# Reading a minibinder interface on a YubB ferredoxin-like protein

The surface this binder covers is made largely of loops, bordered by helices and strands, and it mixes charged side chains with aromatic ones. It belongs to a YubB ferredoxin-like domain-containing protein from Bacteroidales, and the sequence shown may be just one domain of that protein.

Target: MPNWCDCTYKCVGDLKEVKSLYKILKYIDRRKTSIEKNGFGKWWLGNLVTKLGSNWEKYRCRGEITYYELNNNILTICQSTAWCEQEGVRNIIEEKFPSIKVYFQEEESGCCVYSTNDAGGEYFPERYYLDSGNDDSEYFTTIEEAAQCVSEIVGKMVEPDKNVIETALEEYMDEQEDDDVWYSFHEFTVVE

Starting binder, a helical miniprotein of 64 residues: DVEEFIADEEKMAELRKVAKAMKKAGKPFREIMLELQKRFEFETLQDAAMAIDEALFGVKPGEQ

Backbone model:
Amino acid sequence: MPNWCDCTYKCVGDLKEVKSLYKILKYIDRRKTSIEKNGFGKWWLGNLVTKLGSNWEKYRCRGEITYYELNNNILTICQSTAWCEQEGVRNIIEEKFPSIKVYFQEEESGCCVYSTNDAGGEYFPERYYLDSGNDDSEYFTTIEEAAQCVSEIVGKMVEPDKNVIETALEEYMDEQEDDDVWYSFHEFTVVE
Amino acid sequence: DVEEFIADEEKMAELRKVAKAMKKAGKPFREIMLELQKRFEFETLQDAAMAIDEALFGVKPGEQ
Repeated sequence: MPNWCDCTYKCVGDLKEVKSLYKILKYIDRRKTSIEKNGFGKWWLGNLVTKLGSNWEKYRCRGEITYYELNNNILTICQSTAWCEQEGVRNIIEEKFPSIKVYFQEEESGCCVYSTNDAGGEYFPERYYLDSGNDDSEYFTTIEEAAQCVSEIVGKMVEPDKNVIETALEEYMDEQEDDDVWYSFHEFTVVE
Repeated sequence: DVEEFIADEEKMAELRKVAKAMKKAGKPFREIMLELQKRFEFETLQDAAMAIDEALFGVKPGEQ
């Protein structure tokens, strides 16, 4: 069993092409059965690949669509995928719709996978994530915001530096007698 | 062509050795993809990922 990665696409481009992609998702959504009859269900990524005119056998399609939404010219597609986002699916979308750029953000906490291709931060501006065993989990755009949040948790000033934040959280957790108090701090790496 | 690569027993045996070593060292799947794409000169990360799925997990196209 793989670790399931939460992957979000934001497909941005000419409204006509974004709407065309949205209509493909609506078609899959309105079906009672899967396009492909291999037992994975209608939201399996291979169905999208087939509808886009490509052969799913040549692409890694390990996952399913969990949510989609069109807002103006931005189409959001949320997925649960094995280990990482499925670059092949992203490439097929861009090949079929030349005006569309697919921005993604992925996270899989078990192997500490946190990545995005949105170098400018326009569509995925958060760069830091504080994970917690309670309701203290939070995303941050800047290290300064993260340090401020962590300072409030640990009760002392924490400099805006990843290593300092991680050390402060580790020391705080060591002081707690409750094993259910845990935090882990992560940075989204910009990838291609 | 990733299908030709996967069919080459000698290349797959070498890839499997590297992939298993990296997995044993605790490297995440993304890092293994990046290294193997570079080392074995896969055209795309997704081709490297398909080879790794086969090598480490015996997972073929259309399997989960």

Nothing here is measured: every structure and outcome is a computer prediction. Each variant is built from, and compared with, the best design up to that point, called the parent sequence. All changes are in the binder.

## 1. D53W

Does D53W improve the binder's affinity for the target?

Result: No, predicted affinity drops. In the parent sequence, D53 on helix 4 lies against target R60 and forms salt bridges with target R60 and R62. Tryptophan brings bulk and no charge, and the variant has no reliable placement on the target. The arginines probably need their acidic partner, and D53 stays.

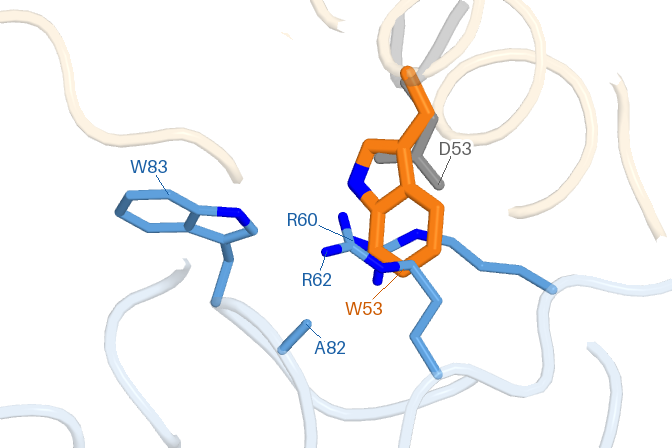
D53W overlaid on the parent pose near target R60, R62 and W83, with the old side chain gray, the new one orange and target residues blue. Dashes in these pictures mark polar contacts in a single prediction; the text goes by what most predictions agree on, which may be fewer bonds.

## 2. F57E

Does F57E push affinity up or down?

Result: Up, in the prediction. F57, also on helix 4, rests against target W83. Glutamate keeps that packing, adds a hydrogen bond to W83 and makes a salt bridge with target R62. Its methylene groups can lie against the ring while its charged tip meets polar partners.

That gain seems to outweigh some losses: binder M33 leaves target C84, and hydrogen bonds disappear between the binder L45 backbone and target E87, and between binder Q46 and the target K58 backbone. F57E joins the parent sequence.

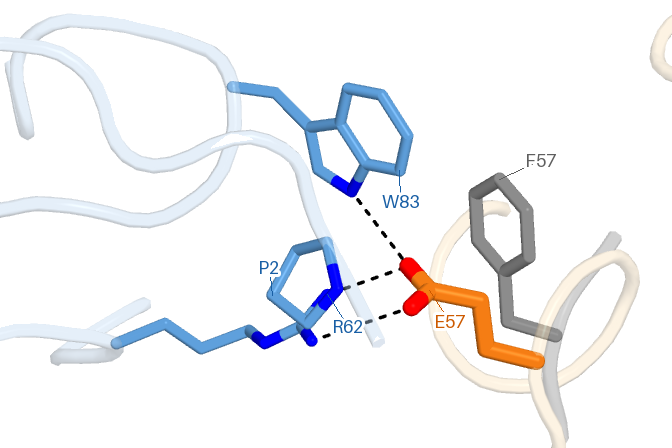
F57E beside target P2, R62 and W83.

## 3. A49Q

Where does A49Q belong: stronger binder, weaker binder or no change?

Result: A much weaker binder is predicted. A49 on helix 4 only grazes target R60, and with glutamine the binding position becomes uncertain. A light contact need not mean spare room, and the longer side chain may crowd the arginine. Alanine stays.

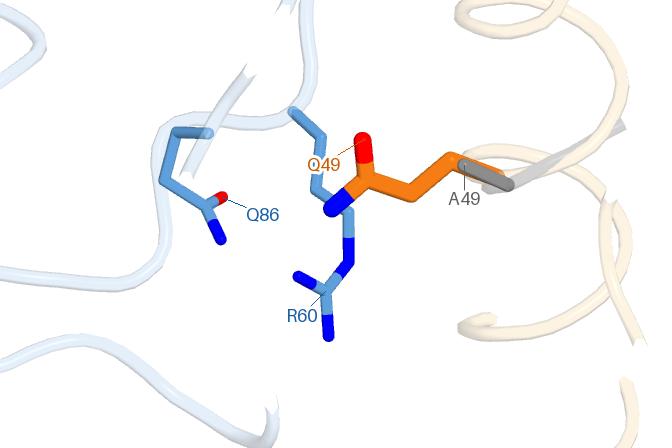
A49Q overlaid on the parent pose near target R60 and Q86.

## 4. F29L+A49W+V59D+E63I

Is affinity improved by F29L+A49W+V59D+E63I?

Result: No, modelled affinity falls sharply. F29 on helix 3 packs against target R60, W83 and C84, and A49 sits at the edge of target R60. In the binder's tail loop, V59 leans on target R62, while E63 brushes target F40 and R62.

The variant has no dependable docking. Losing a ring at 29, adding bulk at 49 or charging a packing position at 59 could each matter, but their effects cannot be separated. None of the changes is kept.

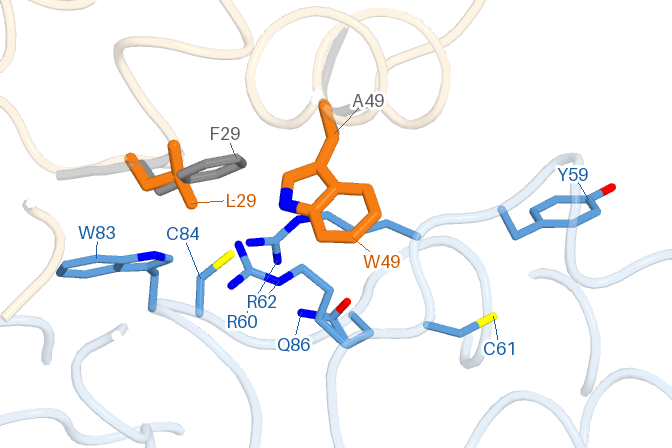
A49W and F29L overlaid on the parent pose near target R60, W83 and C84.

## 5. D53L

Which way does D53L move affinity?

Result: Far down, by prediction. Leucine is close to aspartate in shape but cannot form its salt bridges with target R60 and R62, and no convincing complex emerges. Taken with D53W, this points to lost charge more than added size, so D53 remains.

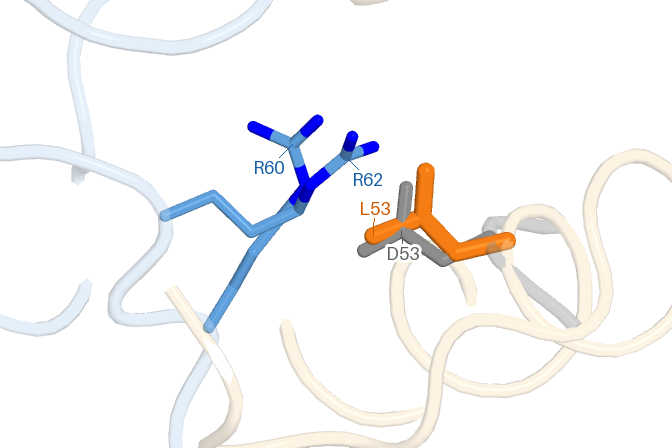
D53L overlaid on the parent pose beside target R60 and R62.

## 6. L45T+V59P+P61V+G62A

Does L45T+V59P+P61V+G62A make a stronger binder, a weaker one or no difference?

Result: A far weaker one is expected. L45 on helix 4 has only a glancing contact with target E87. In the tail, V59 packs against target R62, P61 meets the target's E57, and G62 skims target N38, F40, W44 and W56.

Moving a proline and replacing a glycine alter the shapes a backbone can take, which may be why the variant finds no settled position. No single change can be blamed, and all are dropped.

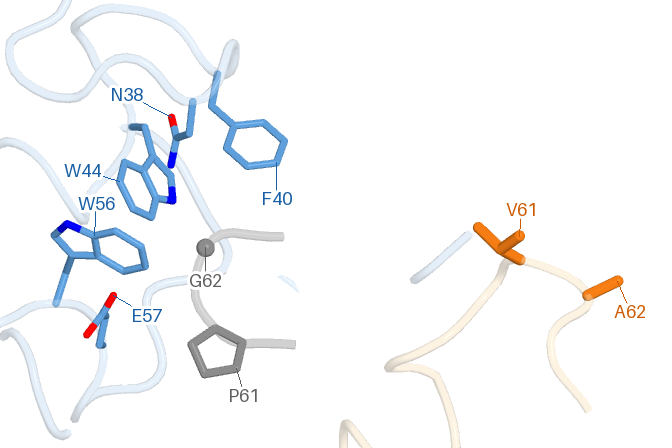
G62A and P61V overlaid on the parent pose near target N38, F40, W44, W56 and E57.

## 7. Q64L

Does Q64L raise affinity?

Result: No, computed affinity drops steeply. Q64, the binder's last residue, rests on target F40. Its backbone hydrogen-bonds to target R62, and its side chain to the backbone of target G63. Leucine is shorter, branched and unable to make the side-chain bond, and the variant cannot be placed with confidence. Either shape or polarity could be responsible. The change is set aside.

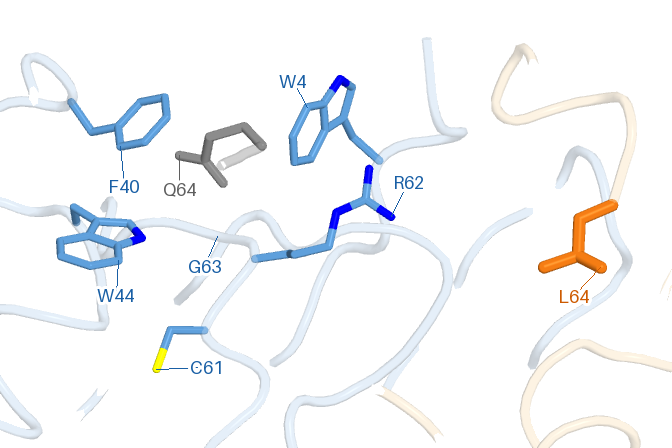
Q64L overlaid on the parent pose near target W4, F40, R62 and G63.

## 8. E57D

Does E57D send affinity up or down?

Result: Down, the prediction says. Binder E57 pairs with target R62 while packing against and hydrogen-bonding to target W83. Aspartate has the same charge but one methylene fewer, and its docking is uncertain. Reach therefore seems to matter as well as charge, and glutamate stays.

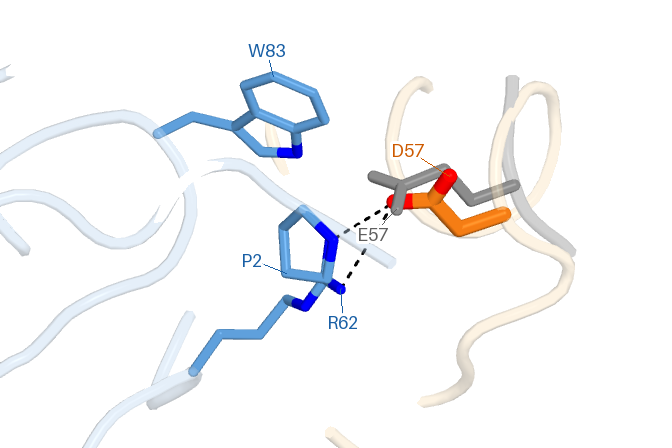
E57D beside target P2, R62 and W83.

## 9. F29M

Would you class F29M as stronger, weaker or unchanged?

Result: Much weaker, as modelled. The ring of F29 offers a broad, rigid face to target R60, W83 and C84. Methionine is also hydrophobic, but narrow and flexible, and it yields no trustworthy complex. This patch appears to favor the ring, so F29 is retained.

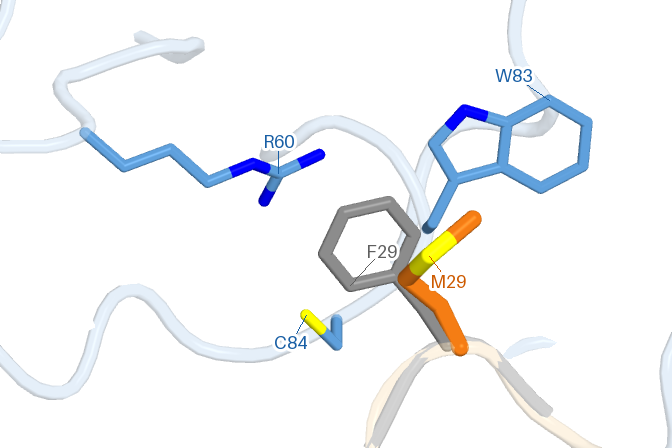
F29M overlaid on the parent pose near target R60, W83 and C84.

## 10. R30E+D53S+E57Y+Q64N

Does affinity benefit from R30E+D53S+E57Y+Q64N?

Result: No, a large loss is predicted. R30 on helix 3, which packs against target V191, has its charge reversed. Binder D53 and E57 lose the carboxylates that pair with the target's arginines, and Q64 is shortened where it meets target F40 and G63.

No clear binding mode survives. The lost acids are plausible causes, though this variant does not test them separately. The parent sequence stands.

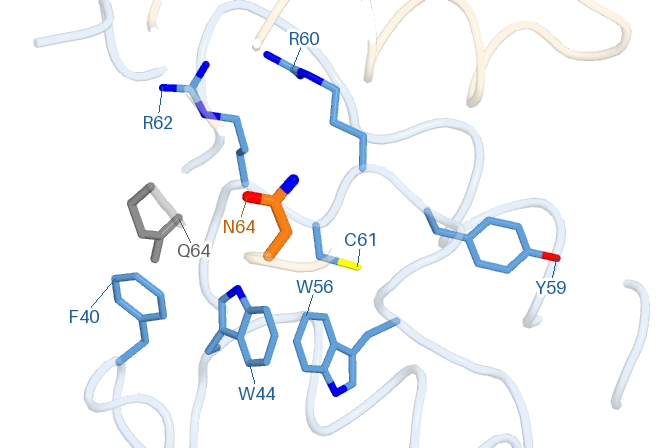
Q64N overlaid on the parent pose near target F40, W44 and R62.

## 11. E57M

Is affinity higher or lower with E57M?

Result: Far lower, in the prediction. Methionine has roughly glutamate's reach, but it cannot replace the salt bridge to target R62 and is a poor hydrogen-bond partner for target W83. Its placement on the target is unreliable. Since E57D keeps the charge and E57M keeps the length, the position seems best served by having both. E57 stays.

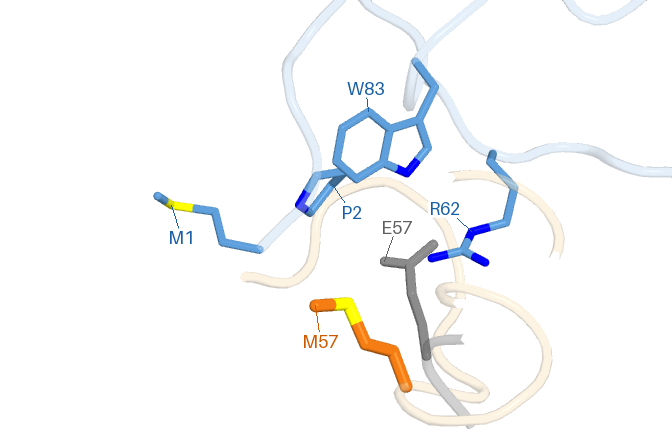
E57M beside target M1, P2, R62 and W83.

## 12. A21E

Which bin suits A21E: stronger binder, weaker binder or no change?

Result: A much stronger binder is predicted. Position 21 lies on helix 2 and has no lasting contact with the target as either alanine or glutamate, so its contacts do not explain the gain. An effect on the binder's own fold or overall charge is possible but unproven. A21E joins F57E in the parent sequence.

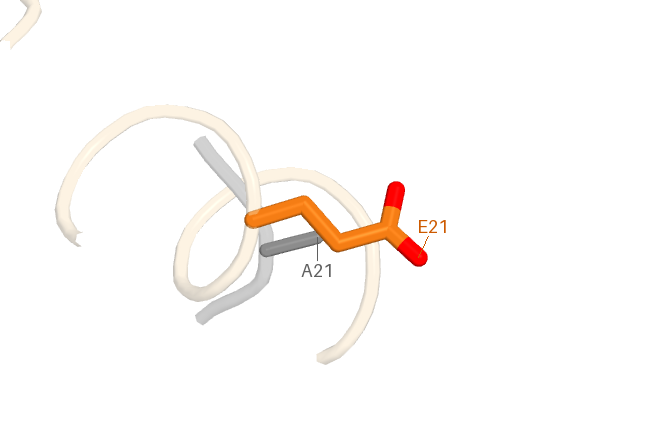
A21E, with no target residue close enough to be drawn.

## 13. R30Y+L45K+M50F+V59W

Does R30Y+L45K+M50F+V59W improve affinity?

Result: No, expected affinity falls a long way. In this parent sequence, R30 forms salt bridges with target E85 and E106, despite the like charge of target R90 nearby. L45 grazes target E87, M50 on helix 4 lies against target K58 and Y59, and V59 rests on target R62.

The variant gives up the charge at 30, adds one at 45 and puts bulky rings at 50 and 59. Its docking is unresolved, perhaps through lost pairing or crowding, and none of the changes is carried forward.

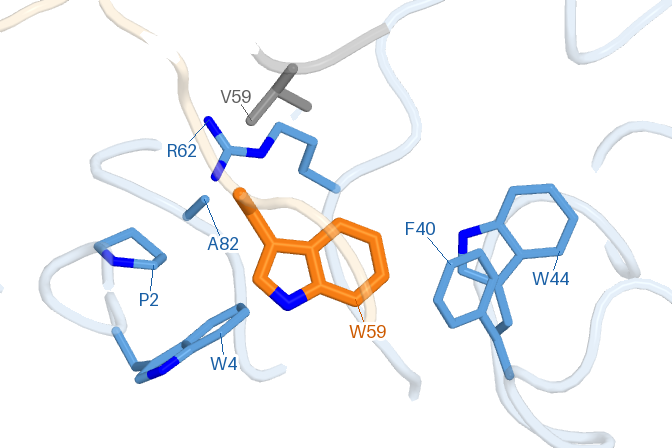
V59W overlaid on the parent pose near target W4, F40, W44 and R62.

## 14. Q64L

With A21E now present, does Q64L move affinity up or down?

Result: Sharply down, by prediction. Q64 here packs against target F40 and R62 and keeps its hydrogen bonds to target R62 and G63. Leucine again leaves the complex poorly defined, which suggests a mismatch with this site in either background. The change is discarded.

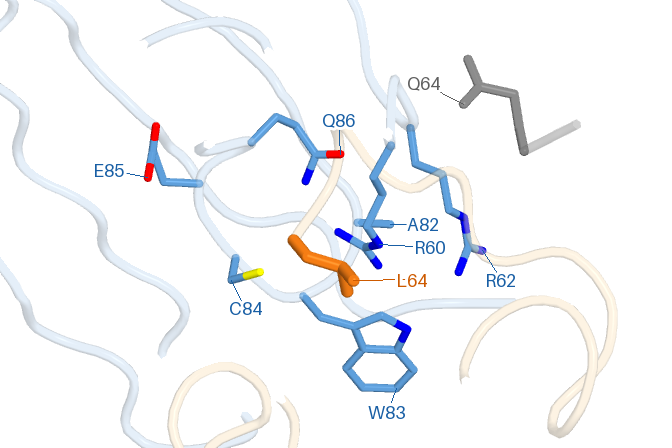
Q64L overlaid on the parent pose, with target R60, R62, W83 and C84 among the residues drawn.

## 15. A49Q

In the same background, does A49Q give a stronger binder, a weaker binder or no change?

Result: A far weaker binder, as computed. A49 now packs directly against target R60, and glutamine once more gives no credible placement. A shortage of room would fit both tests of A49Q, as well as the variant containing A49W. Alanine is kept.

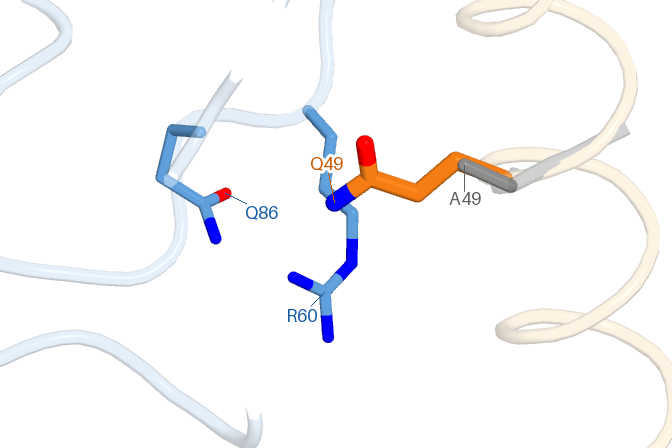
A49Q overlaid on the parent pose beside target R60 and Q86.

## 16. K23I+F29M+L45N+E57K

Does K23I+F29M+L45N+E57K strengthen binding?

Result: No, predicted binding weakens greatly. K23 on helix 2 packs against target W83, F29 covers target R60, W83 and C84, and L45 lightly touches target E87. E57K puts a positive charge where the binder pairs with target R62.

The variant has no well-defined position. F29M already fares badly alone, and repulsion at 57 is likely, but the share of each change is unknown. The parent sequence is unchanged.

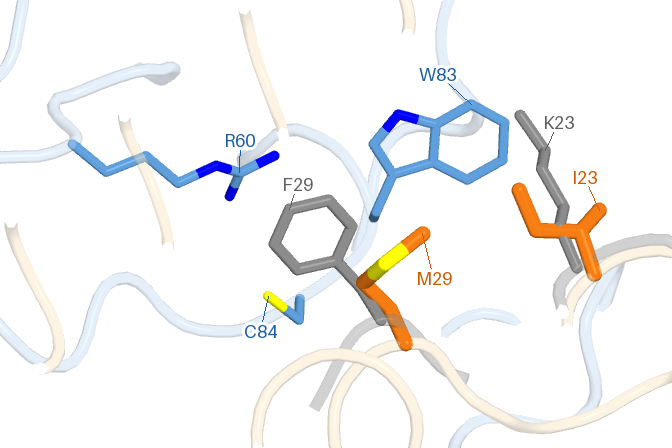
F29M and K23I overlaid on the parent pose near target R60, W83 and C84.

## 17. E3Q+L34R+Q46D+Q64M

Does E3Q+L34R+Q46D+Q64M push affinity up or down?

Result: Far up, in the prediction. Position 3 on helix 1 has no persistent target contact before or after. Position 34 on helix 3 goes from having none to brushing target E192. On helix 4, D46 keeps glutamine's packing against target Y59 and its hydrogen bond to the target R60 backbone, and it trades packing on target G88 for a hydrogen bond to that residue's backbone. Exposed backbone NH groups make good partners for a carboxylate.

M64 gives up the side-chain hydrogen bond to target G63 but keeps its backbone bond to target R62, and it packs against target W4, F40, R62 and G63. A long, flexible side chain may fit here where branched leucine does not.

Elsewhere, binder M50 gains packing on target R60 and binder D53 on target R62, while the binder G62 backbone hydrogen-bonds to target N38. The changes arrive together, so none can take the credit alone, and all are kept.

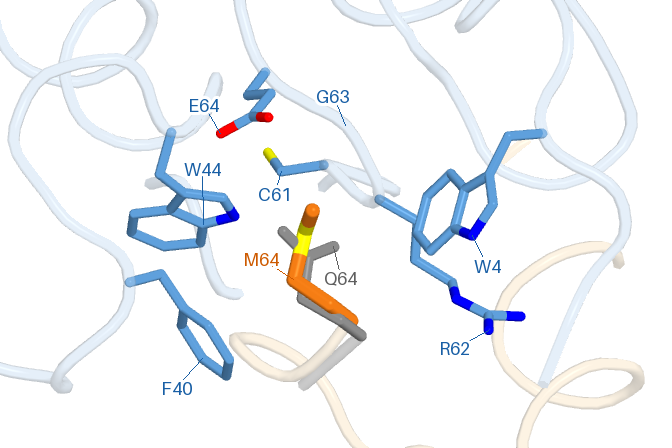
Q64M among target W4, F40, W44, R62 and G63.

## What this target wants from a binder

The best design is E3Q+A21E+L34R+Q46D+F57E+Q64M. It is predicted to bind far better than the starting binder, and its interface is modelled with confidence.

Final binder: DVQEFIADEEKMAELRKVAKEMKKAGKPFREIMRELQKRFEFETLDDAAMAIDEALEGVKPGEM

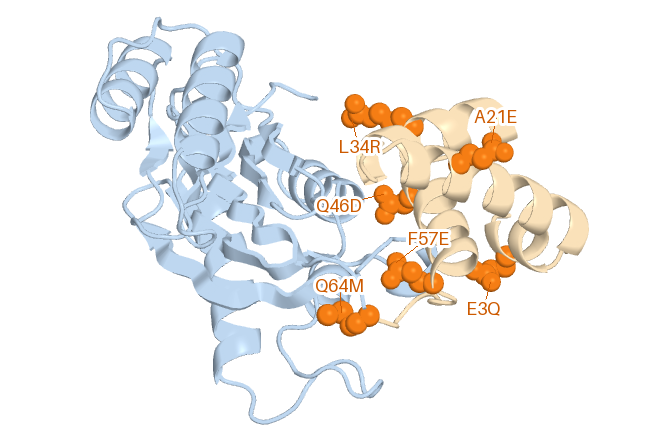
The final complex, with the target pale blue, the binder pale orange and the side chains that differ from the start as orange spheres.

The predictions favor acidic side chains facing target R60 and R62: aspartate at binder position 53, and glutamate at 57, where it also reaches target W83. They favor phenylalanine at 29 against target R60, W83 and C84, and a small residue at 49. Glutamate at 21 also helps, for reasons the contacts do not reveal.

Other features belong to the best model without having been tested singly. Binder R30 pairs with target E85 and E106, D46 accepts hydrogen bonds from the target backbone, and M50 lies across target K58, Y59 and R60. In the tail, V59 and P61 provide packing, G62 bonds to target N38, and M64 settles against target W4 and F40.

The predictions argue against removing the charge at 53 or 57, shortening the acid at 57, replacing the ring at 29, enlarging 49 or putting leucine at 64. Even swaps that look conservative fare poorly in these models, so match reach and shape as carefully as charge.